The target is the Rap1a immunity protein domain-containing protein from Mesorhizobium: MLMTRAIGLFAAVLMALPANAETVSGNPGGQIVNFALHVAELRAAEEPVSFDGACDSACTLYLSLPAEQLCVSLHASFGFHLPYGVGARQNVVAANYLISQYPDWVRQWIEEHGGLSHTMMRMGAEEAAKHLPLCGVLA
The binder is a nanobody, and residues in both chains are numbered sequentially as shown; its starting sequence is: EVQLVESGGGQVETGGSLRLSCQASGSTSSILRMAWFRQRPGKEREFVATISIDDGSATYGSSVKGRFTISRDNAKSTVYLQMNSLKPEDTAVYYCYARRSGSFSWGQGTQVTVSS

The predicted pose of the binder on its target:
Amino acid sequence: MLMTRAIGLFAAVLMALPANAETVSGNPGGQIVNFALHVAELRAAEEPVSFDGACDSACTLYLSLPAEQLCVSLHASFGFHLPYGVGARQNVVAANYLISQYPDWVRQWIEEHGGLSHTMMRMGAEEAAKHLPLCGVLA
Amino acid sequence: EVQLVESGGGQVETGGSLRLSCQASGSTSSILRMAWFRQRPGKEREFVATISIDDGSATYGSSVKGRFTISRDNAKSTVYLQMNSLKPEDTAVYYCYARRSGSFSWGQGTQVTVSS
Repeated sequence: MLMTRAIGLFAAVLMALPANAETVSGNPGGQIVNFALHVAELRAAEEPVSFDGACDSACTLYLSLPAEQLCVSLHASFGFHLPYGVGARQNVVAANYLISQYPDWVRQWIEEHGGLSHTMMRMGAEEAAKHLPLCGVLA
Repeated sequence: EVQLVESGGGQVETGGSLRLSCQASGSTSSILRMAWFRQRPGKEREFVATISIDDGSATYGSSVKGRFTISRDNAKSTVYLQMNSLKPEDTAVYYCYARRSGSFSWGQGTQVTVSS
């Protein structure tokens, strides 16, 4: 199949890219502040980032990078939710911050799916690939 | 694991210079980039400068461009921040940051105080 051959070929080439490329695979998130600062350095460095697995919670701040810095594989997924165990005021602050960092297509997708809540909503690779290049394909 | 230790902070007059150092230890061969951030009084921590360990390419925050220079010494696993033409608004705790693939580490910070 032409699509399978092309994907397989570009995936192999991607694995040979410079050591500066970052791959996100199975990242459950963490503190929003730490991810925000990590993403700020990636943006300043213009570092490419590949999504090749689950990227949940604070990890989704990687999506604030310019689309030309990002690619998704068929294994990518993004889990959006609010932090647990904080008060209502802190949840509003966290939601406003996260929403302010996302590109328009992510904000629109979240709104279409009910908005951020403590229930995780998951965007799959098919939706993300409408807005981001596939890994191993020149942008 | 990567451990980062900053040094070189202190007090200096407006217009003066300081040089910060950050020495990395542990799994240092896996470090892709090192950077400086700072936290000014009452402000959030902000990006200052980043450098590629591999090729030495650097970028700077707009408020420090032209005044600060980040550099590396790979043999010593150390990066430096040369801060010239210091202003009172440069007063902050300066934090070293190291990035590996998918992970990052912070130093404890070093205080820089620029007096009028």
Structures and outcomes alike are computed: every statement about binding here rests on modelled interfaces, not on laboratory measurement.

The first design carries Y97→N/G102→D, both in CDR3. Together they are predicted to be strongly harmful, and the starting nanobody remains the working design. There, Y97 hydrogen-bonds to the target's H38 and packs against H38 and E41, while G102 only grazes E22. The model gives no reliable placement for the altered binder, so its new contacts cannot be read. Asparagine is polar but has no aromatic ring, which may be part of the loss; G102→D changes too, so the blame cannot be assigned.

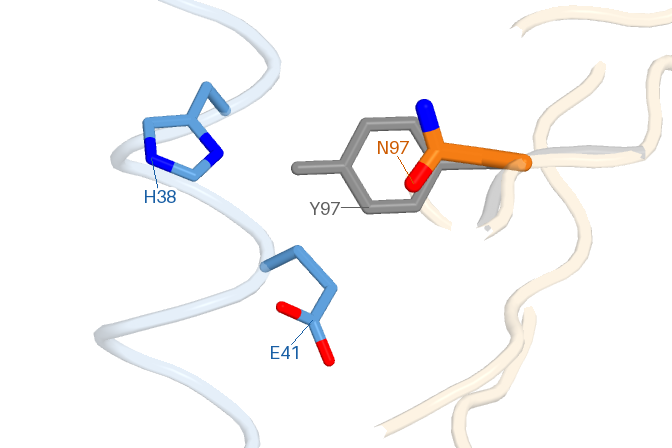
Y97→N laid onto the earlier design's pose, with the old side chain in gray, the new one in orange and the target's H38 and E41 in blue. Throughout, dashed lines are the polar contacts of just the one model drawn; some don't hold up in repeat predictions, and the text doesn't count them.

The next design combines S52→K in CDR2 with R99→Y/S101→N in CDR3. Predicted binding is improved, and all three replacements enter the working design. S52 scarcely reaches the target's N20, whereas K52 forms a salt bridge with E47. R99 gives up salt bridges with E22, E41 and E47; Y99 instead hydrogen-bonds to E22 and packs on E22 and H38. N101 touches T23 only lightly. Nearby, the binder's D54 gains a hydrogen bond to N20. A positive lysine suits the acidic E47, which probably helps to offset the loss of R99's charge, but the three effects are not separated.

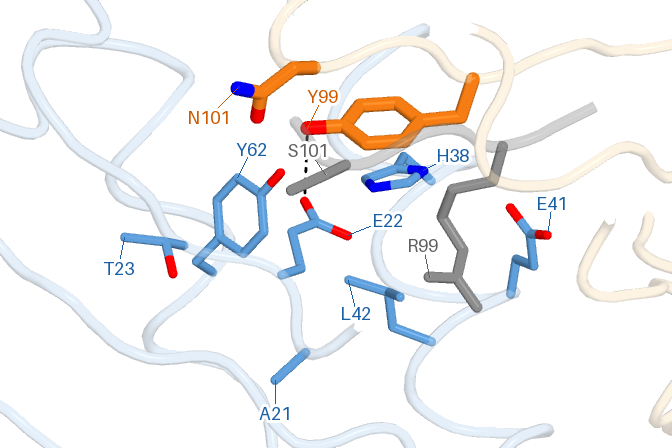
R99→Y/S101→N beside the target's A21, E22, T23, H38, E41, L42 and Y62.

T50→D/Y97→H/Y99→T follows, with one replacement in CDR2 and two in CDR3. The set is expected to hurt badly, and the working design is kept. In it, T50 hydrogen-bonds to the target's E41, Y97 holds H38 and E41, and Y99 holds E22 and H38. None of these contacts can be traced in the new design, because its pose is not dependable. A likely contributor is D50, whose negative charge would sit near the equally negative E41.

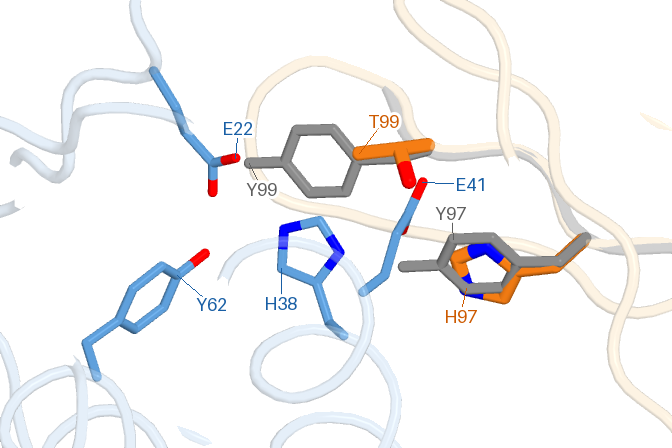
Y97→H/Y99→T laid onto the earlier design's pose, near the target's E22, H38, E41 and Y62.

Another design brings together K52→W/T59→M in CDR2 and Y99→N in CDR3. It is predicted to be harmful, though not drastically so, and is set aside. W52 packs on the target's A45 and no longer pairs with E47; M59 moves from A45 to E46; N99 exchanges the contacts with E22 and H38 for a hydrogen bond to E41. The binder's D54 and W106 also lose their hydrogen bonds to N20 and N34. Tryptophan carries no charge to offer E47, a plausible part of the cost.

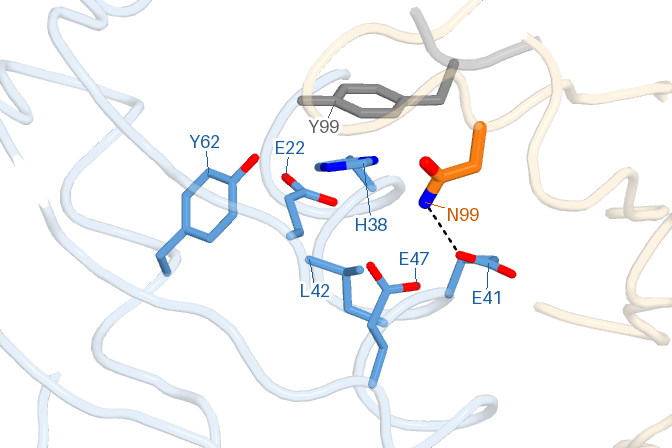
Y99→N with the target's E22, H38, E41, L42, E47 and Y62.

T50→L/Y97→N/N101→R comes next, spanning CDR2 and CDR3. Predicted binding is greatly reduced, so nothing is carried forward. In the working design T50 and Y97 both engage the target's E41, Y97 also hydrogen-bonds to H38, and N101 lies lightly against T23. The replacements yield no trustworthy pose. Leucine's side chain cannot form the hydrogen bond that T50 makes to E41, which may matter here, but N97 and R101 are equally open to suspicion.

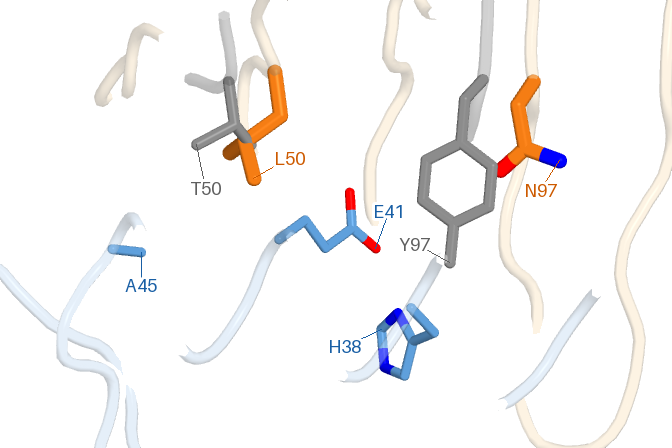
T50→L/Y97→N with the target's H38, E41 and A45.

K52→S/A58→T in CDR2 are then joined by Y99→R in CDR3. The combination is predicted to be harmful to a moderate degree, and the working design stands. S52 has no lasting contact with the target, and position 58 has none before or after. R99 restores the salt bridges with E22, E41 and E47, yet D54 loses its hydrogen bond to N20, and T59 and F104 lose their packing on A45 and F35. Since R99 adds more charge pairs than K52 gives up, charge pairing alone does not explain the decline.

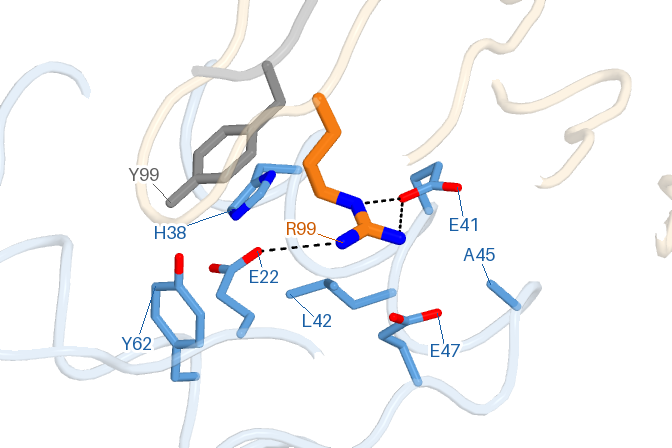
Y99→R with the target's E22, H38, E41, L42, A45, E47 and Y62.

Two CDR2 replacements, K52→S/D54→E, make up the following design. They are expected to hurt severely, and neither is kept. K52 holds the target's E47 through a salt bridge, and D54 hydrogen-bonds to N20 and packs on it; the new side chains cannot be placed with confidence. Serine removes the positive charge facing E47. Glutamate keeps the negative charge of D54 but is longer, so it may not fit beside N20 in the same way.

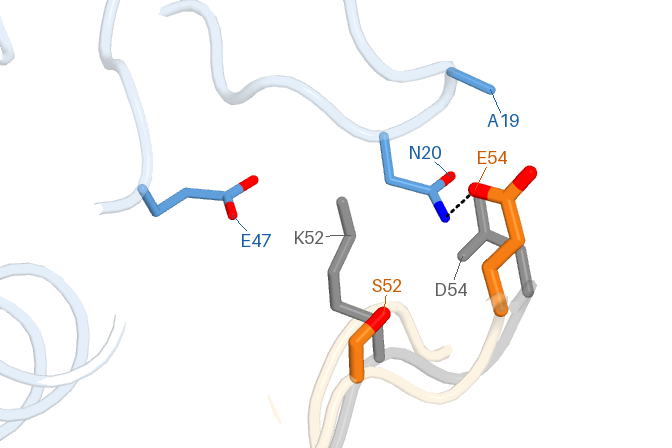
K52→S/D54→E near the target's A19, N20 and E47.

L32→Q in CDR1 is paired with Y99→S in CDR3. This pair is predicted to be helpful by a wide margin, and both replacements join the working design. L32 has no steady contact, whereas the side chain of Q32 hydrogen-bonds to the backbone of the target's N20. S99 merely brushes H38, giving up the tyrosine's contacts. Elsewhere, N101 now hydrogen-bonds through its side chain to the backbone of T23, and the backbone of G102 hydrogen-bonds to E22. R33 loses its salt bridge with E41, and K52 its packing on E47. Glutamine's polarity probably suits the exposed backbone at N20, but the share owed to each replacement is unknown.

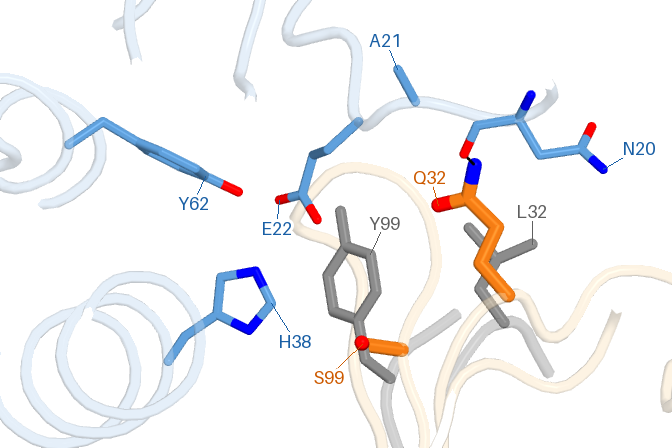
L32→Q/Y99→S with the target's N20, A21, E22, H38 and Y62.

K52→L/T59→I in CDR2 and G102→I in CDR3 form the next design. Predicted binding falls sharply, and the working design is retained. There, K52 is only lightly in touch with the target's E47, T59 packs on A44 and A45, and the backbone of G102 hydrogen-bonds to E22, N27 and Y62. No dependable pose emerges after the change. Isoleucine puts a bulky side chain where glycine has none, which could disturb the close approach at G102, although the other two replacements may contribute.

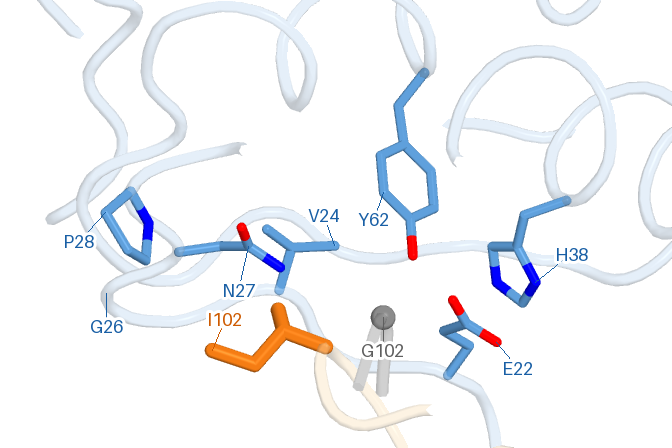
G102→I laid onto the earlier design's pose, near the target's E22, V24, G26, N27, P28, H38 and Y62.

Q32→F/N101→Y/F104→Q alters CDR1 once and CDR3 twice. The design is predicted to be markedly harmful and is not adopted. The binder settles in a different pose: F32 and Y101 have no steady contact, so the hydrogen bonds to the backbones of the target's N20 and T23 disappear. Q104 only skims Q31 and V33, where F104 had packed on N34, F35 and H38. Replacing a large aromatic side chain with a polar one probably weakens that packing, though all three positions change at once.

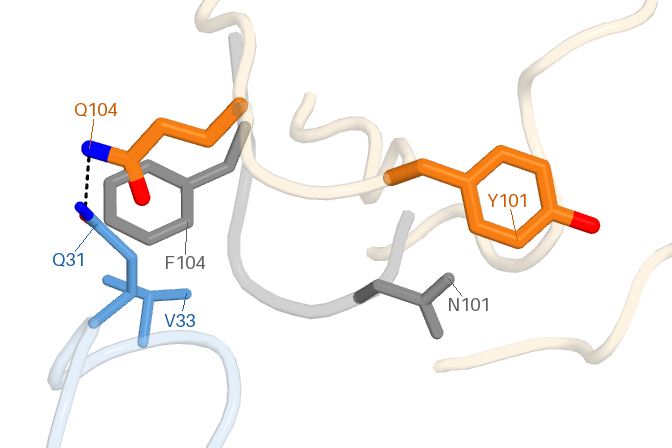
F104→Q/N101→Y, with the old binder laid onto the new pose, near the target's Q31 and V33.

D54→S/D55→S in CDR2 are combined with S99→R in CDR3. A large drop in predicted binding results, leaving the working design unchanged. R99 regains salt bridges with the target's E22, E41 and E47, but S54 barely meets N20, where D54 had a hydrogen bond. Q32 also loses its bond to the N20 backbone, and G102 its backbone bond to Y62. D55 touches nothing steadily in either form. The new charge pairs apparently do not compensate for the polar contacts lost around them.

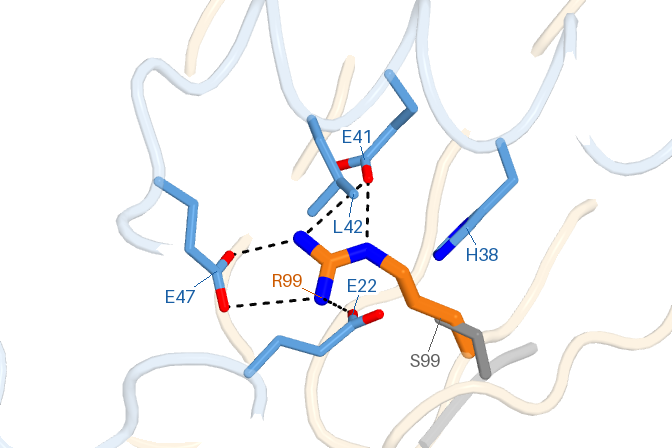
S99→R with the target's E22, H38, E41, L42 and E47.

Q32→F in CDR1 appears again, now with T50→K in CDR2. The pair is expected to hurt considerably, and it goes no further. Q32 and T50 supply hydrogen bonds to the N20 backbone and to E41 of the target, but the new binder has no reliable pose. Lysine's positive charge might be expected to suit E41, so the contacts offer no clear account of K50. Phenylalanine, for its part, has no polar group to replace glutamine's hydrogen bond.

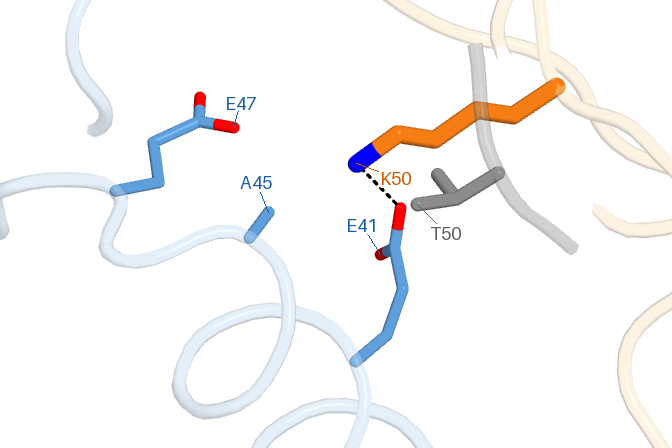
T50→K near the target's E41, A45 and E47.

Q32→K in CDR1 and N101→R in CDR3 make the next design. It is predicted to be very harmful, and the working design holds. Both original side chains hydrogen-bond to target backbone, Q32 at N20 and N101 at T23. After replacement, neither can be located with confidence. Lysine and arginine are longer and positively charged, whereas the residues they replace are neutral; that difference may upset both contacts, but the two effects remain entangled.

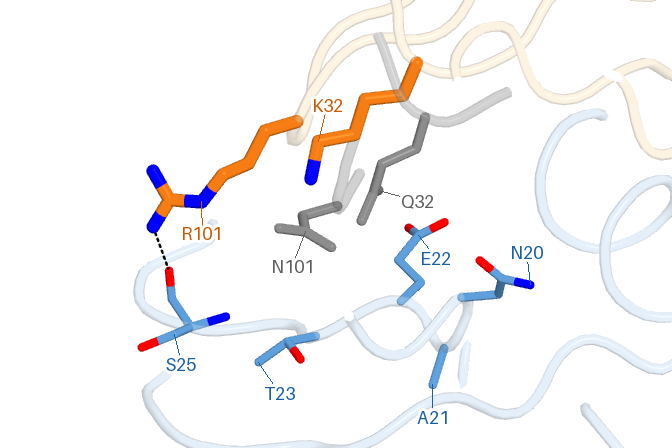
Q32→K/N101→R near the target's N20, A21, E22, T23 and S25.

Y97→G/F104→L changes two aromatic residues of CDR3. Predicted binding is heavily reduced, and neither replacement is kept. Y97 hydrogen-bonds to the target's H38 and packs on H38 and E41, while F104 packs on N34, F35 and H38. The model finds no firm pose without them. Glycine has no side chain with which to replace the tyrosine's contacts, and leucine keeps F104's greasy character but not its ring. Either loss could matter.

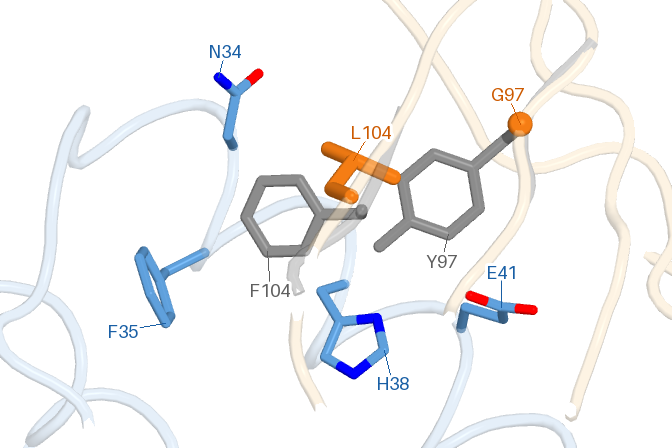
Y97→G/F104→L laid onto the earlier design's pose, near the target's N34, F35, H38 and E41.

Q32→N in CDR1 is combined with T50→Y/D54→E in CDR2. The trio is predicted to be strongly harmful, and the working design is untouched. Q32, T50 and D54 hydrogen-bond to the N20 backbone, E41 and N20 of the target, respectively; none of these bonds can be confirmed afterwards. Asparagine is shorter than glutamine, while tyrosine and glutamate are larger than what they replace, so changes of size alone might disrupt this polar patch.

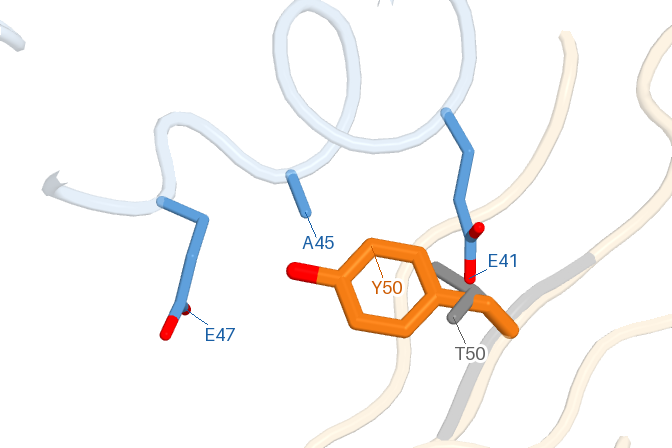
T50→Y laid onto the earlier design's pose, near the target's E41, A45 and E47.

The best design overall therefore carries L32→Q/S52→K/R99→S/S101→N relative to the start, and its predicted binding is far better: EVQLVESGGGQVETGGSLRLSCQASGSTSSIQRMAWFRQRPGKEREFVATIKIDDGSATYGSSVKGRFTISRDNAKSTVYLQMNSLKPEDTAVYYCYASRNGSFSWGQGTQVTVSS

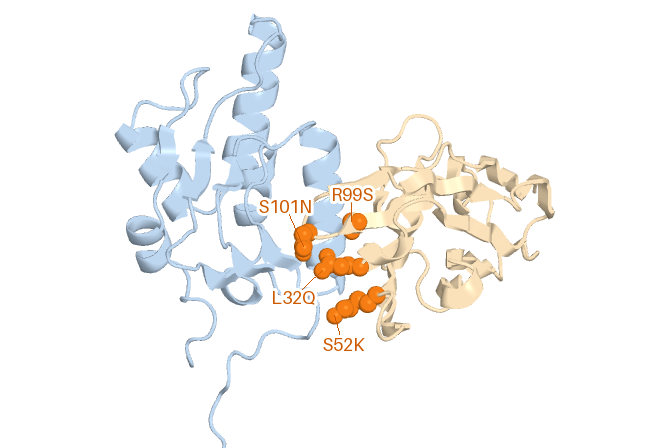
The whole final complex, with the target in pale blue, the binder in pale orange and the side chains that differ from the start as orange spheres.

For this target, the predictions favor an aromatic, hydrogen-bonding tyrosine at 97, against H38 and E41; asparagine, histidine and glycine all accompany large losses there. They also favor phenylalanine at 104, beside N34, F35 and H38, and a small, neutral, polar threonine at 50, facing E41. Glutamine at 32 and asparagine at 101 suit the exposed backbone of N20 and T23, while aspartate at 54 suits N20 itself. Glycine at 102 lets the binder's backbone approach E22, N27 and Y62, and both larger residues tried there coincide with steep declines. At 52, lysine is the best supported choice near the acidic E47, although its contact is slight in the final design. At 99, serine belongs to the best design, but arginine, despite its many salt bridges, never accompanies a gain when brought back. The things to avoid are thus extra charge at 32 and 101, bulk at 102, and trading the polar contacts around N20 for more charge pairs. Most of these replacements are tested only in combination, so each preference is a modelled tendency rather than an isolated effect.